# Designing a minibinder against an Actinomycetes nitroreductase

Target, nitroreductase from Actinomycetes: MTAQEQHDTIENSPVGWVGKHVRRYVETDGADGGTYHGYPALLLTTRGRRSGTLRRTALIYGRDGDDHLVVASNGGAANHPAWYLNLSADPTVEIQVGAERFTCRARTASAEERARLWPVMTKVFPTYARYQKDTDREIPVVVIERVSREDATID

Starting minibinder: RSFIAYFIDLAYEEYELTEEQENQLDDLQQMFQVMDAAAEQSDSPILRRAVSDEAAQERTGEALLRRWAEEGAEEAARLAESLETFERFVRRL

This is the structural model for those sequences.
């Protein structure tokens, strides 16, 4: 293996690694890729706010009853992650949790909800507390609610 | 603050990113978050070194810029120059 091949491996890692992870999750119904070193992960599909193209990524998640929780930490960056901007523009999302797929509506937790849910999420993944310290942006907690059949038929 | 967070903010500051480039930054952050998860769960010196290895983080960012260069060389070149400046600073630590 040449030094050029080693540098080309770095070039493939950010996208290729994520794509392989998502593929394993889908192909095995979450038996492979359903965790990040013991932390639970779901797949989130959002509609790109500029193109309308669907984009899928894997996220650590928590629960609040029947709702799923994800955190738009972007590692403590000052900018929101793209998936958060997408669901803010179009809150209709899909999630896959293990073998189950759900059509959902995503929303940003209110300030009151966030006060309750942030400790839930830092218990799931304590590193979120460090990410919050690293930025002046209040890192959103996203509540993912399943679309009920009755809600879907009322228009 | 981690280099990946700094790199993400620099990319948004310096460029009008395409939607695909925004998605690639999400993917990059996700990869390094997995390393943070491994470090949180483990006392392994190898994993802790990997998480704190700013040169590895920088090489990953440079690889992403090289891929962007296949699509838009001018924008990638400006960002790569900024990363080289940051690399020299970090190497003195």
């Amino acid at each position: 293996m040449t030094a050029q091949e080693q540098h080309d491996t770095i070039e493939n890692s950010p996208v290729g690694w994520v794509g392989k992870h998502v593929r394993r999750y889908v192909e095995t119904d979450g038996a492979d890729g359903g965790t990040y070193h013991g932390y639970p992960a779901l797949l989130l599909t959002t509609r790109g706010r500029r193109s309308g193209t669907l984009r899928r990524t894997a996220l650590i998640y928590g629960r609040d009853g029947d709702d799923h929780l994800v955190v738009a930490s972007n590692g403590g960056a000052a900018n929101h992650p793209a998936w958060y901007l997408n669901l803010s523009a179009d809150p209709t999302v899909e999630i896959q949790v293990g073998a189950e797929r759900f059509t959902c509506r995503a929303r940003t937790a209110s300030a009151e909800e966030r006060a309750r849910l942030w400790p839930v999420m830092t218990k799931v993944f304590p590193t979120y507390a460090r990410y919050q310290k690293d930025t002046d942006r209040e890192i959103p907690v996203v509540v993912i609610e399943r679309v009920s059949r009755e809600d879907a038929t009322i228009d | 603050r981690s280099f990946i967070a700094y790199f993400i903010d620099l990319a948004y500051e310096e460029y009008e990113l395409t939607e695909e480039q925004e998605n690639q930054l999400d993917d990059l952050q996700q990869m390094f978050q997995v390393m943070d998860a491994a470090a949180e769960q483990s006392d392994s010196p190898i994993l802790r070194r990997a998480v704190s290895d700013e040169a590895a983080q920088e090489r990953t960012g440079e690889a992403l810029l090289r891929r962007w260069a296949e699509e838009g060389a001018e924008e990638a070149a400006r960002l790569a120059e900024s990363l080289e400046t940051f690399e020299r600073f970090v190497r003195r630590l």

All structures here were predicted, and every binding outcome was computed from those models rather than measured.

## Helix 2 and the scaffold around it

The first candidate changed binder Asn23 to Asp, Met31 to Gln, Ala38 to Glu and Ala63 to Gly, and computed binding went up. In a shifted pose, Asp23 and Glu19 on binder helix 2 gained salt bridges to target Arg55, while binder Asp27 lost its own. Gln31 lay against target Trp17, as the methionine had, and neither Glu38 nor Gly63 made a lasting contact. Better charge pairing around that arginine may have helped, but no swap was isolated. This candidate became the parent sequence, the design on which further swaps were made.

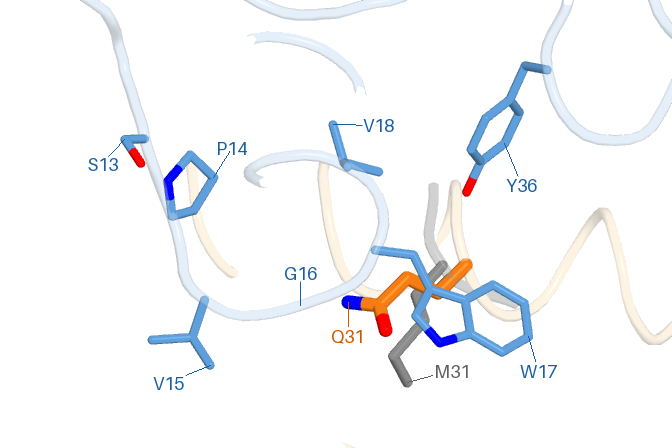
Met31 to Gln, with the old side chain gray, the new one orange, and target residues including Trp17, Val18 and Tyr36 blue. These views use one predicted model apiece and draw its polar contacts as dashes; the text goes by what most predictions agree on, which may be fewer bonds.

Swapping binder Val90 to Leu was predicted to be neutral. Neither side chain engaged the target from this spot on helix 6, which probably explains why. The parent sequence was kept.

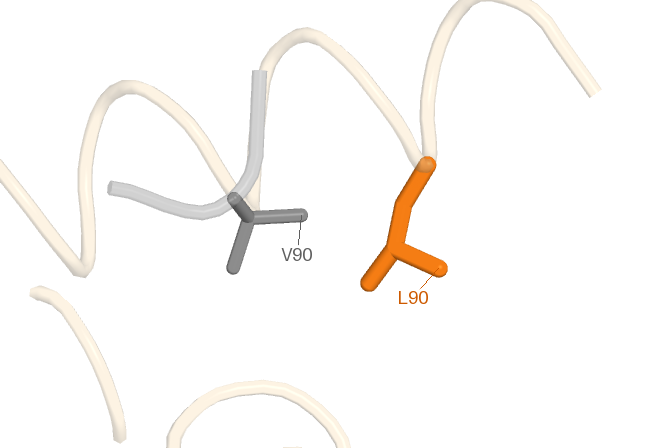
Val90 to Leu, with the old binder laid onto the new pose and no target residue near enough to draw.

Changing binder Gln29 to Lys, Gln31 to Glu, Asp36 to Trp and Glu75 to Arg brought a large predicted loss. Lys29 added hydrogen bonds to target Asn74, Glu31 bonded to target Tyr36, and position 75 stayed off the interface. However, Asp36 had formed a salt bridge with target Arg130 and a hydrogen bond with target Tyr131, and tryptophan replaced neither. That loss may have outweighed the new bonds, though the swaps were not tested apart. None was retained.

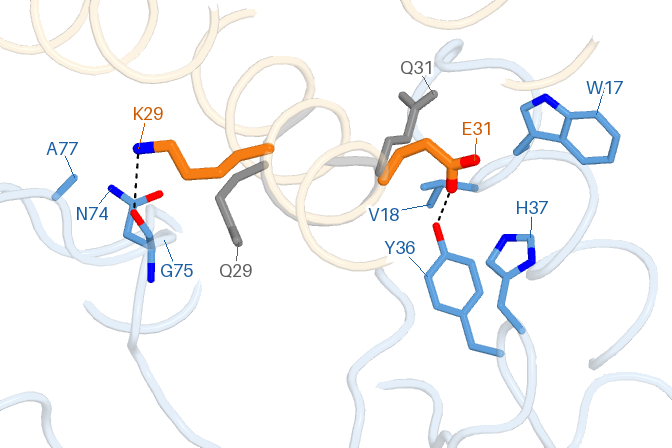
Gln31 to Glu and Gln29 to Lys, with target Trp17, Tyr36, Asn74 and Gly75.

## The middle of the interface

A candidate combining binder Tyr12 to Trp, Asp26 to Asn, Gln30 to His and Gln33 to Lys was predicted to be strongly deleterious. Asp26 had hydrogen-bonded to the backbone of target Ala82 and Trp83, whereas Asn26 only grazed that site. His30 gave up a hydrogen bond to target Thr57, Lys33 traded target Tyr131 for Ile60, and Trp12 reached further across the target as the pose shifted. A carboxylate generally accepts backbone hydrogen bonds more strongly than an amide, making position 26 a plausible but unproven cause. The parent sequence stood.

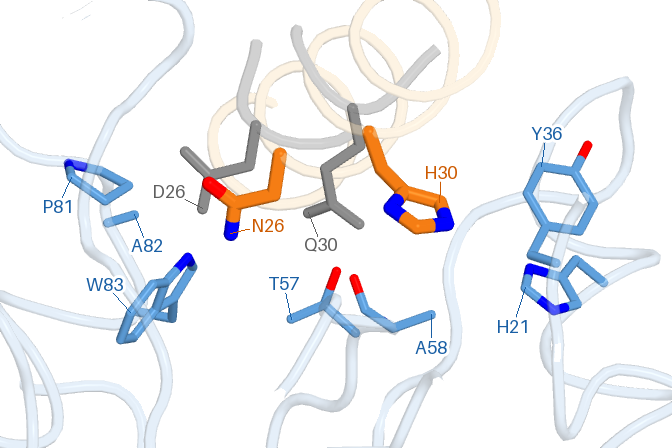
Gln30 to His and Asp26 to Asn, with target His21, Tyr36, Thr57, Ala82 and Trp83.

Binder Asp27 to Leu was predicted to be tolerated, with no real change, and was not adopted. The aspartate had touched target Val18 and hydrogen-bonded to target Thr57. Leucine rested against both in a shifted pose, so nonpolar packing may have made up for the missing bond.

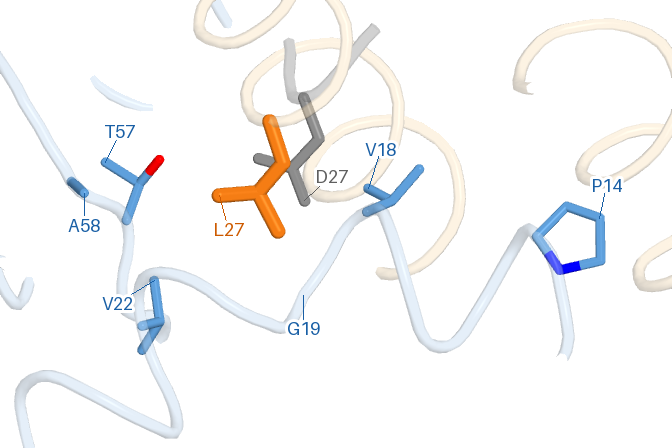
Asp27 to Leu, with target Val18, Val22, Thr57 and Ala58.

With binder Val34 to Thr, computed binding went down, and the swap was dropped. Valine had nestled among the rings of target Trp17, Tyr36 and His37. Threonine lost the tryptophan contact, and the pose moved. The two side chains are similar in size, which suggests that this aromatic patch preferred a methyl group to a hydroxyl.

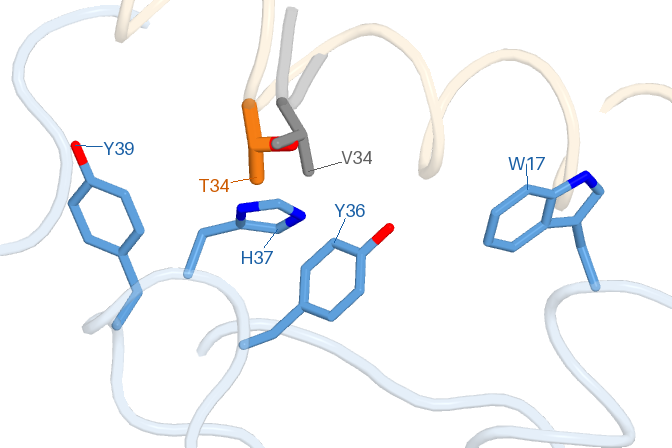
Val34 to Thr, with target Trp17, Tyr36, His37 and Tyr39.

## The ends of helix 2 and the binder's N-terminus

Together, binder Glu22 to Asp, Asp36 to Val, Gln41 to Tyr and Arg78 to Tyr were predicted to be damaging. Asp22 preserved the salt bridges to target Arg49 and Arg50, and neither new tyrosine settled on the target. Val36 gave up the bonds to target Arg130 and Tyr131. This again pointed to a role for the acid at position 36, without isolating it. The candidate was set aside.

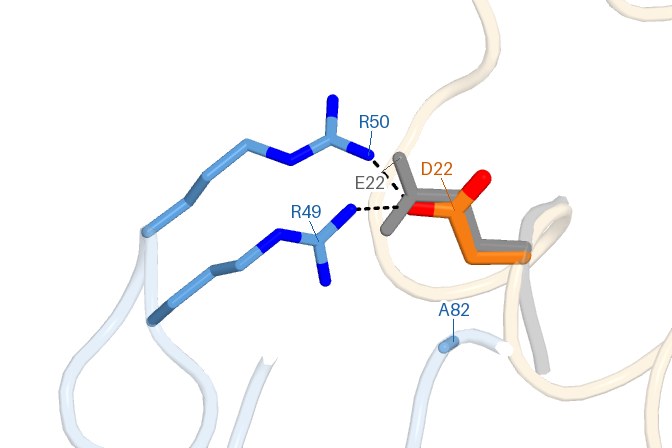
Glu22 to Asp, with target Arg49, Arg50 and Ala82.

Binder Ala37 to Tyr produced a predicted loss and was not kept. Alanine had sat against target Phe125. Tyrosine held that contact and added both packing and a hydrogen bond with target Tyr39, so the contacts did not explain the result.

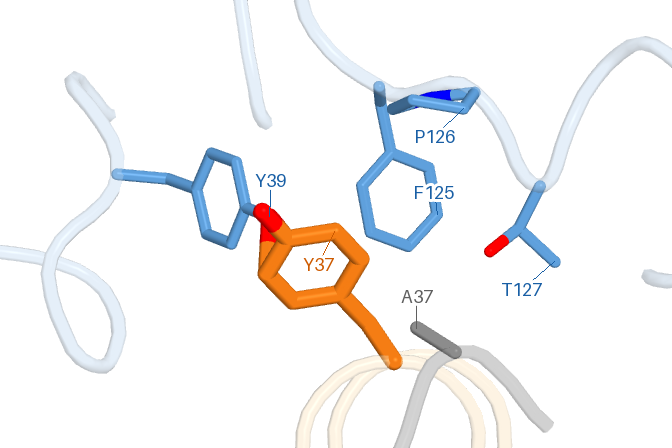
Ala37 to Tyr, with target Tyr39, Phe125, Pro126 and Thr127.

Changing binder Glu22 to Val lowered computed binding. Valine still touched target Ala82 but could not form salt bridges with target Arg49 and Arg50, and nearby binder Glu19 lost part of its hold on the same loop. Negative charge therefore seemed useful here, and the glutamate stayed.

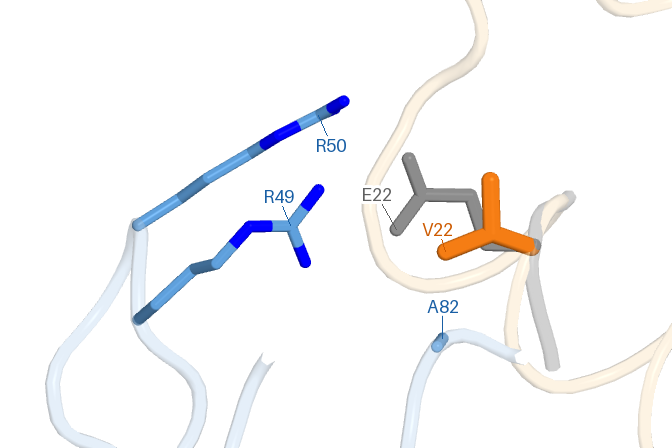
Glu22 to Val, with target Arg49, Arg50 and Ala82.

Ser2 to Asp, in the binder's N-terminal loop, was predicted to be deleterious. Serine had only brushed target Gly75 and Arg130. Aspartate formed a salt bridge with that arginine but also approached the like charge of target Asp134. The pose shifted, and binder Asp36 lost packing against target Arg130 and Tyr131. Repulsion, or competition for the arginine, may have cost more than the new bridge supplied. Serine was retained.

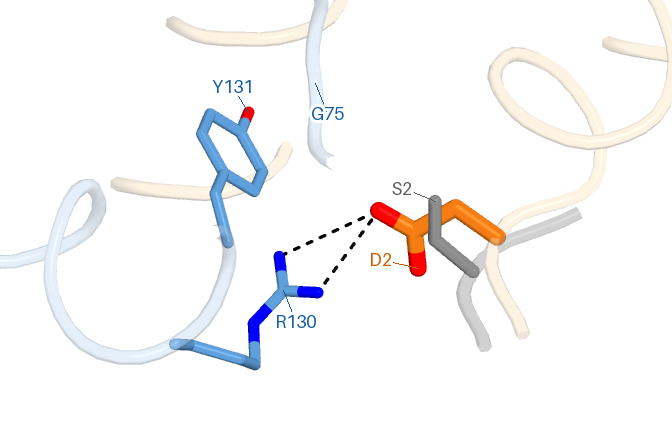
Ser2 to Asp, with target Gly75, Arg130 and Tyr131.

## The target loops around Arg50 and Gly75

Computed binding fell sharply for the candidate with binder Glu19 to Arg, Asp26 to Arg, Gln33 to Leu and Asp36 to Asn, which was discarded. No reliable pose emerged, so the new contacts could not be read. In the parent sequence, Glu19 had hydrogen-bonded to the backbone of target Arg49, Arg50 and Ser51 and to the Ser51 side chain, while pairing with target Arg55. Placing arginines near this positive surface could have caused repulsion, although all four swaps altered interface residues.

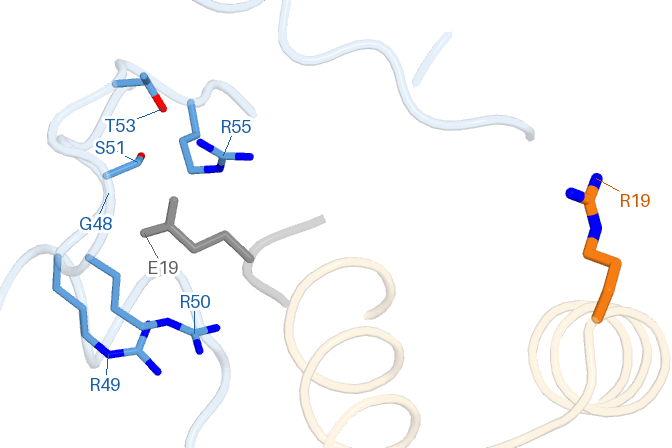
Glu19 to Arg, with the candidate laid onto the parent sequence's pose beside target Arg49, Arg50, Ser51 and Arg55.

Binder Asp23 to His was predicted to be damaging. Histidine still lay against target Arg55, and it reached target Ala82 and hydrogen-bonded to target Asn86, but the salt bridge from position 23 was gone. The charge pair was apparently worth more than these additions, and Asp23 remained.

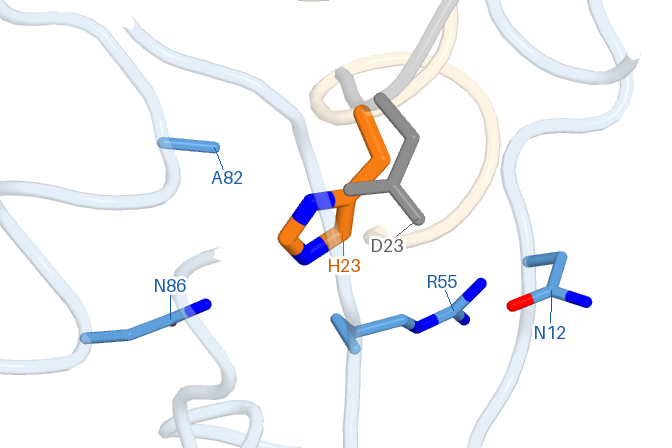
Asp23 to His, with target Asn12, Arg55, Ala82 and Asn86.

On its own, binder Glu19 to His caused a large predicted loss. Histidine touched target Ser51 and Arg55 but reproduced neither the hydrogen bonds to the loop nor the salt bridge. The loop seemed to cradle a carboxylate in a way that a mostly neutral ring could not exploit. The parent sequence was unchanged.

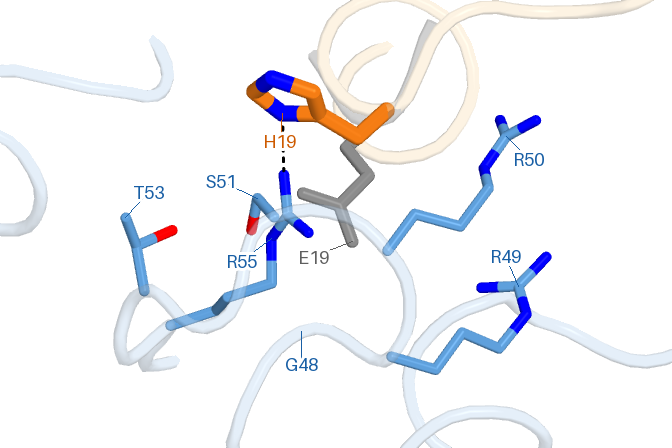
Glu19 to His, with target Gly48, Arg49, Arg50, Ser51 and Arg55.

On binder helix 1, Ile8 to Phe sent computed binding down and was not carried forward. Isoleucine had fitted against target Asn74 and Ala77, whereas phenylalanine made only glancing contact with them. The larger, flat ring probably matched this loop less well.

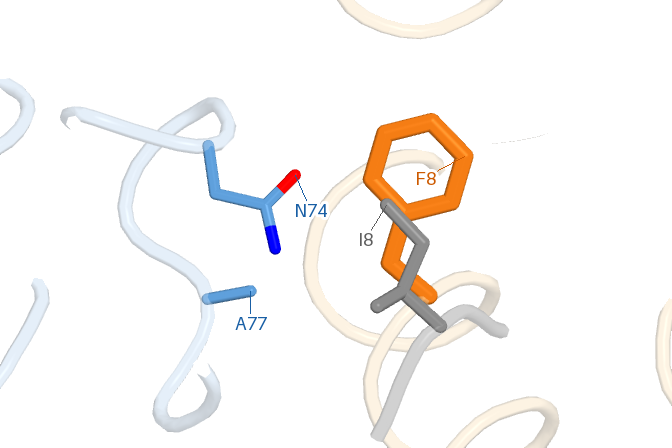
Ile8 to Phe, with target Asn74 and Ala77.

The combination of binder Ile8 to Val, Glu19 to Ile, Trp68 to Glu and Arg78 to Met was predicted to be severely damaging. Ile19 touched target Arg50 and Ser51 but had no polar group to bond with them. Val8 no longer reached target Asn74, Met78 met target Trp17, and position 68 remained outside the interface. Losing Glu19 likely contributed, given the histidine result, though the other swaps may have added to the cost. All were dropped.

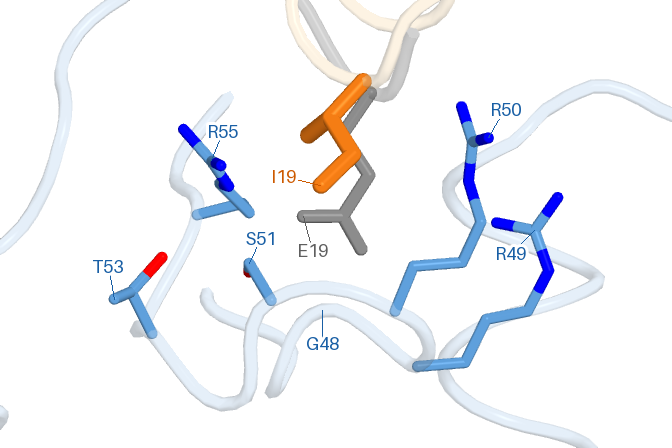
Glu19 to Ile, with target Arg49, Arg50, Ser51 and Arg55.

Binder Glu19 to Gln gave a predicted loss, milder than that for histidine. Glutamine stayed against target Gly48, Ser51 and Arg55, yet lacked the glutamate's hydrogen bonds and salt bridge. Its similar shape may have preserved part of the fit, while the full interaction appeared to need the charge. Glu19 was kept.

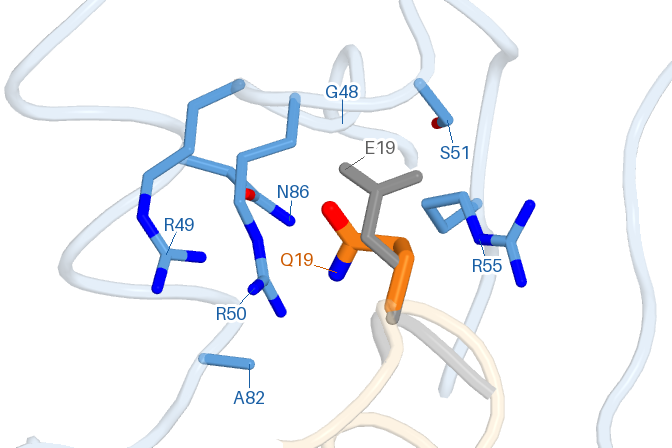
Glu19 to Gln, with target Gly48, Arg49, Arg50, Ser51 and Arg55.

Arg67 to Leu, on binder helix 4, was predicted to be beneficial and entered the parent sequence. Neither residue made a persistent target contact in this comparison. Elsewhere, binder Ser2 gained a hydrogen bond to the backbone of target Gly75 and contact with target Tyr131, and binder Ile4 also met that glycine. Binder Glu19 lost some loop contacts but kept its salt bridge. Any effect was presumably indirect, and the contacts did not establish its cause.

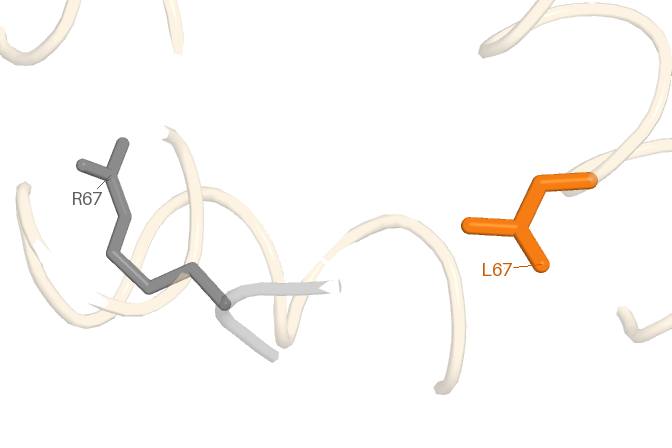
Arg67 to Leu, with the old binder laid onto the new pose and no target residue near enough to draw.

## The interface as a whole

The best design carried Asn23 to Asp, Met31 to Gln, Ala38 to Glu, Ala63 to Gly and Arg67 to Leu. Its interface was modelled with confidence, and its predicted binding was far better than that of the starting minibinder.

Final sequence: RSFIAYFIDLAYEEYELTEEQEDQLDDLQQQFQVMDAEAEQSDSPILRRAVSDEAAQERTGEGLLRLWAEEGAEEAARLAESLETFERFVRRL

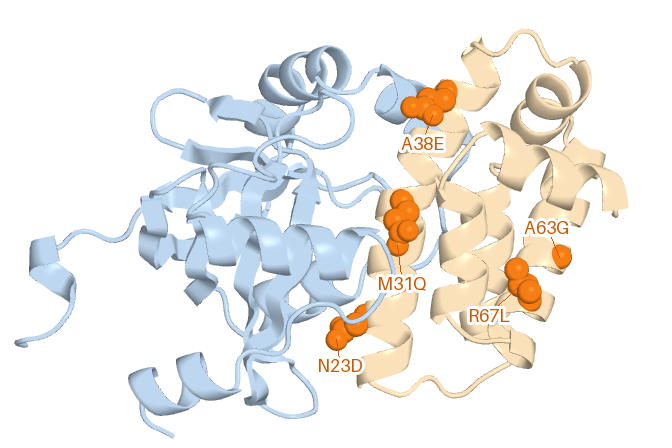
The final complex, with the target pale blue, the binder pale orange, and side chains that differ from the start shown as orange spheres.

The predictions favored an acidic face on binder helix 2. The clearest need was glutamate at position 19, bonding to the target's Arg50 loop and pairing with its Arg55. Single swaps also supported acids at position 22, facing target Arg49 and Arg50, and at position 23, facing target Arg55. Binder Asp26, against the backbone of target Ala82 and Trp83, and binder Asp36, against target Arg130 and Tyr131, looked worth preserving, although that evidence came only from combined swaps.

Around these charges, the models preferred aliphatic side chains on the binder: Ile8 against target Asn74 and Ala77, Val34 in the target's aromatic patch, and Ala37 against target Phe125. Position 27 accepted aspartate or leucine, and leucine was favored over arginine at position 67, outside the interface. The predictions argued against removing the key acids, placing aromatic rings at binder positions 8 or 37, adding a hydroxyl at position 34, or putting an acid at position 2, close to target Asp134.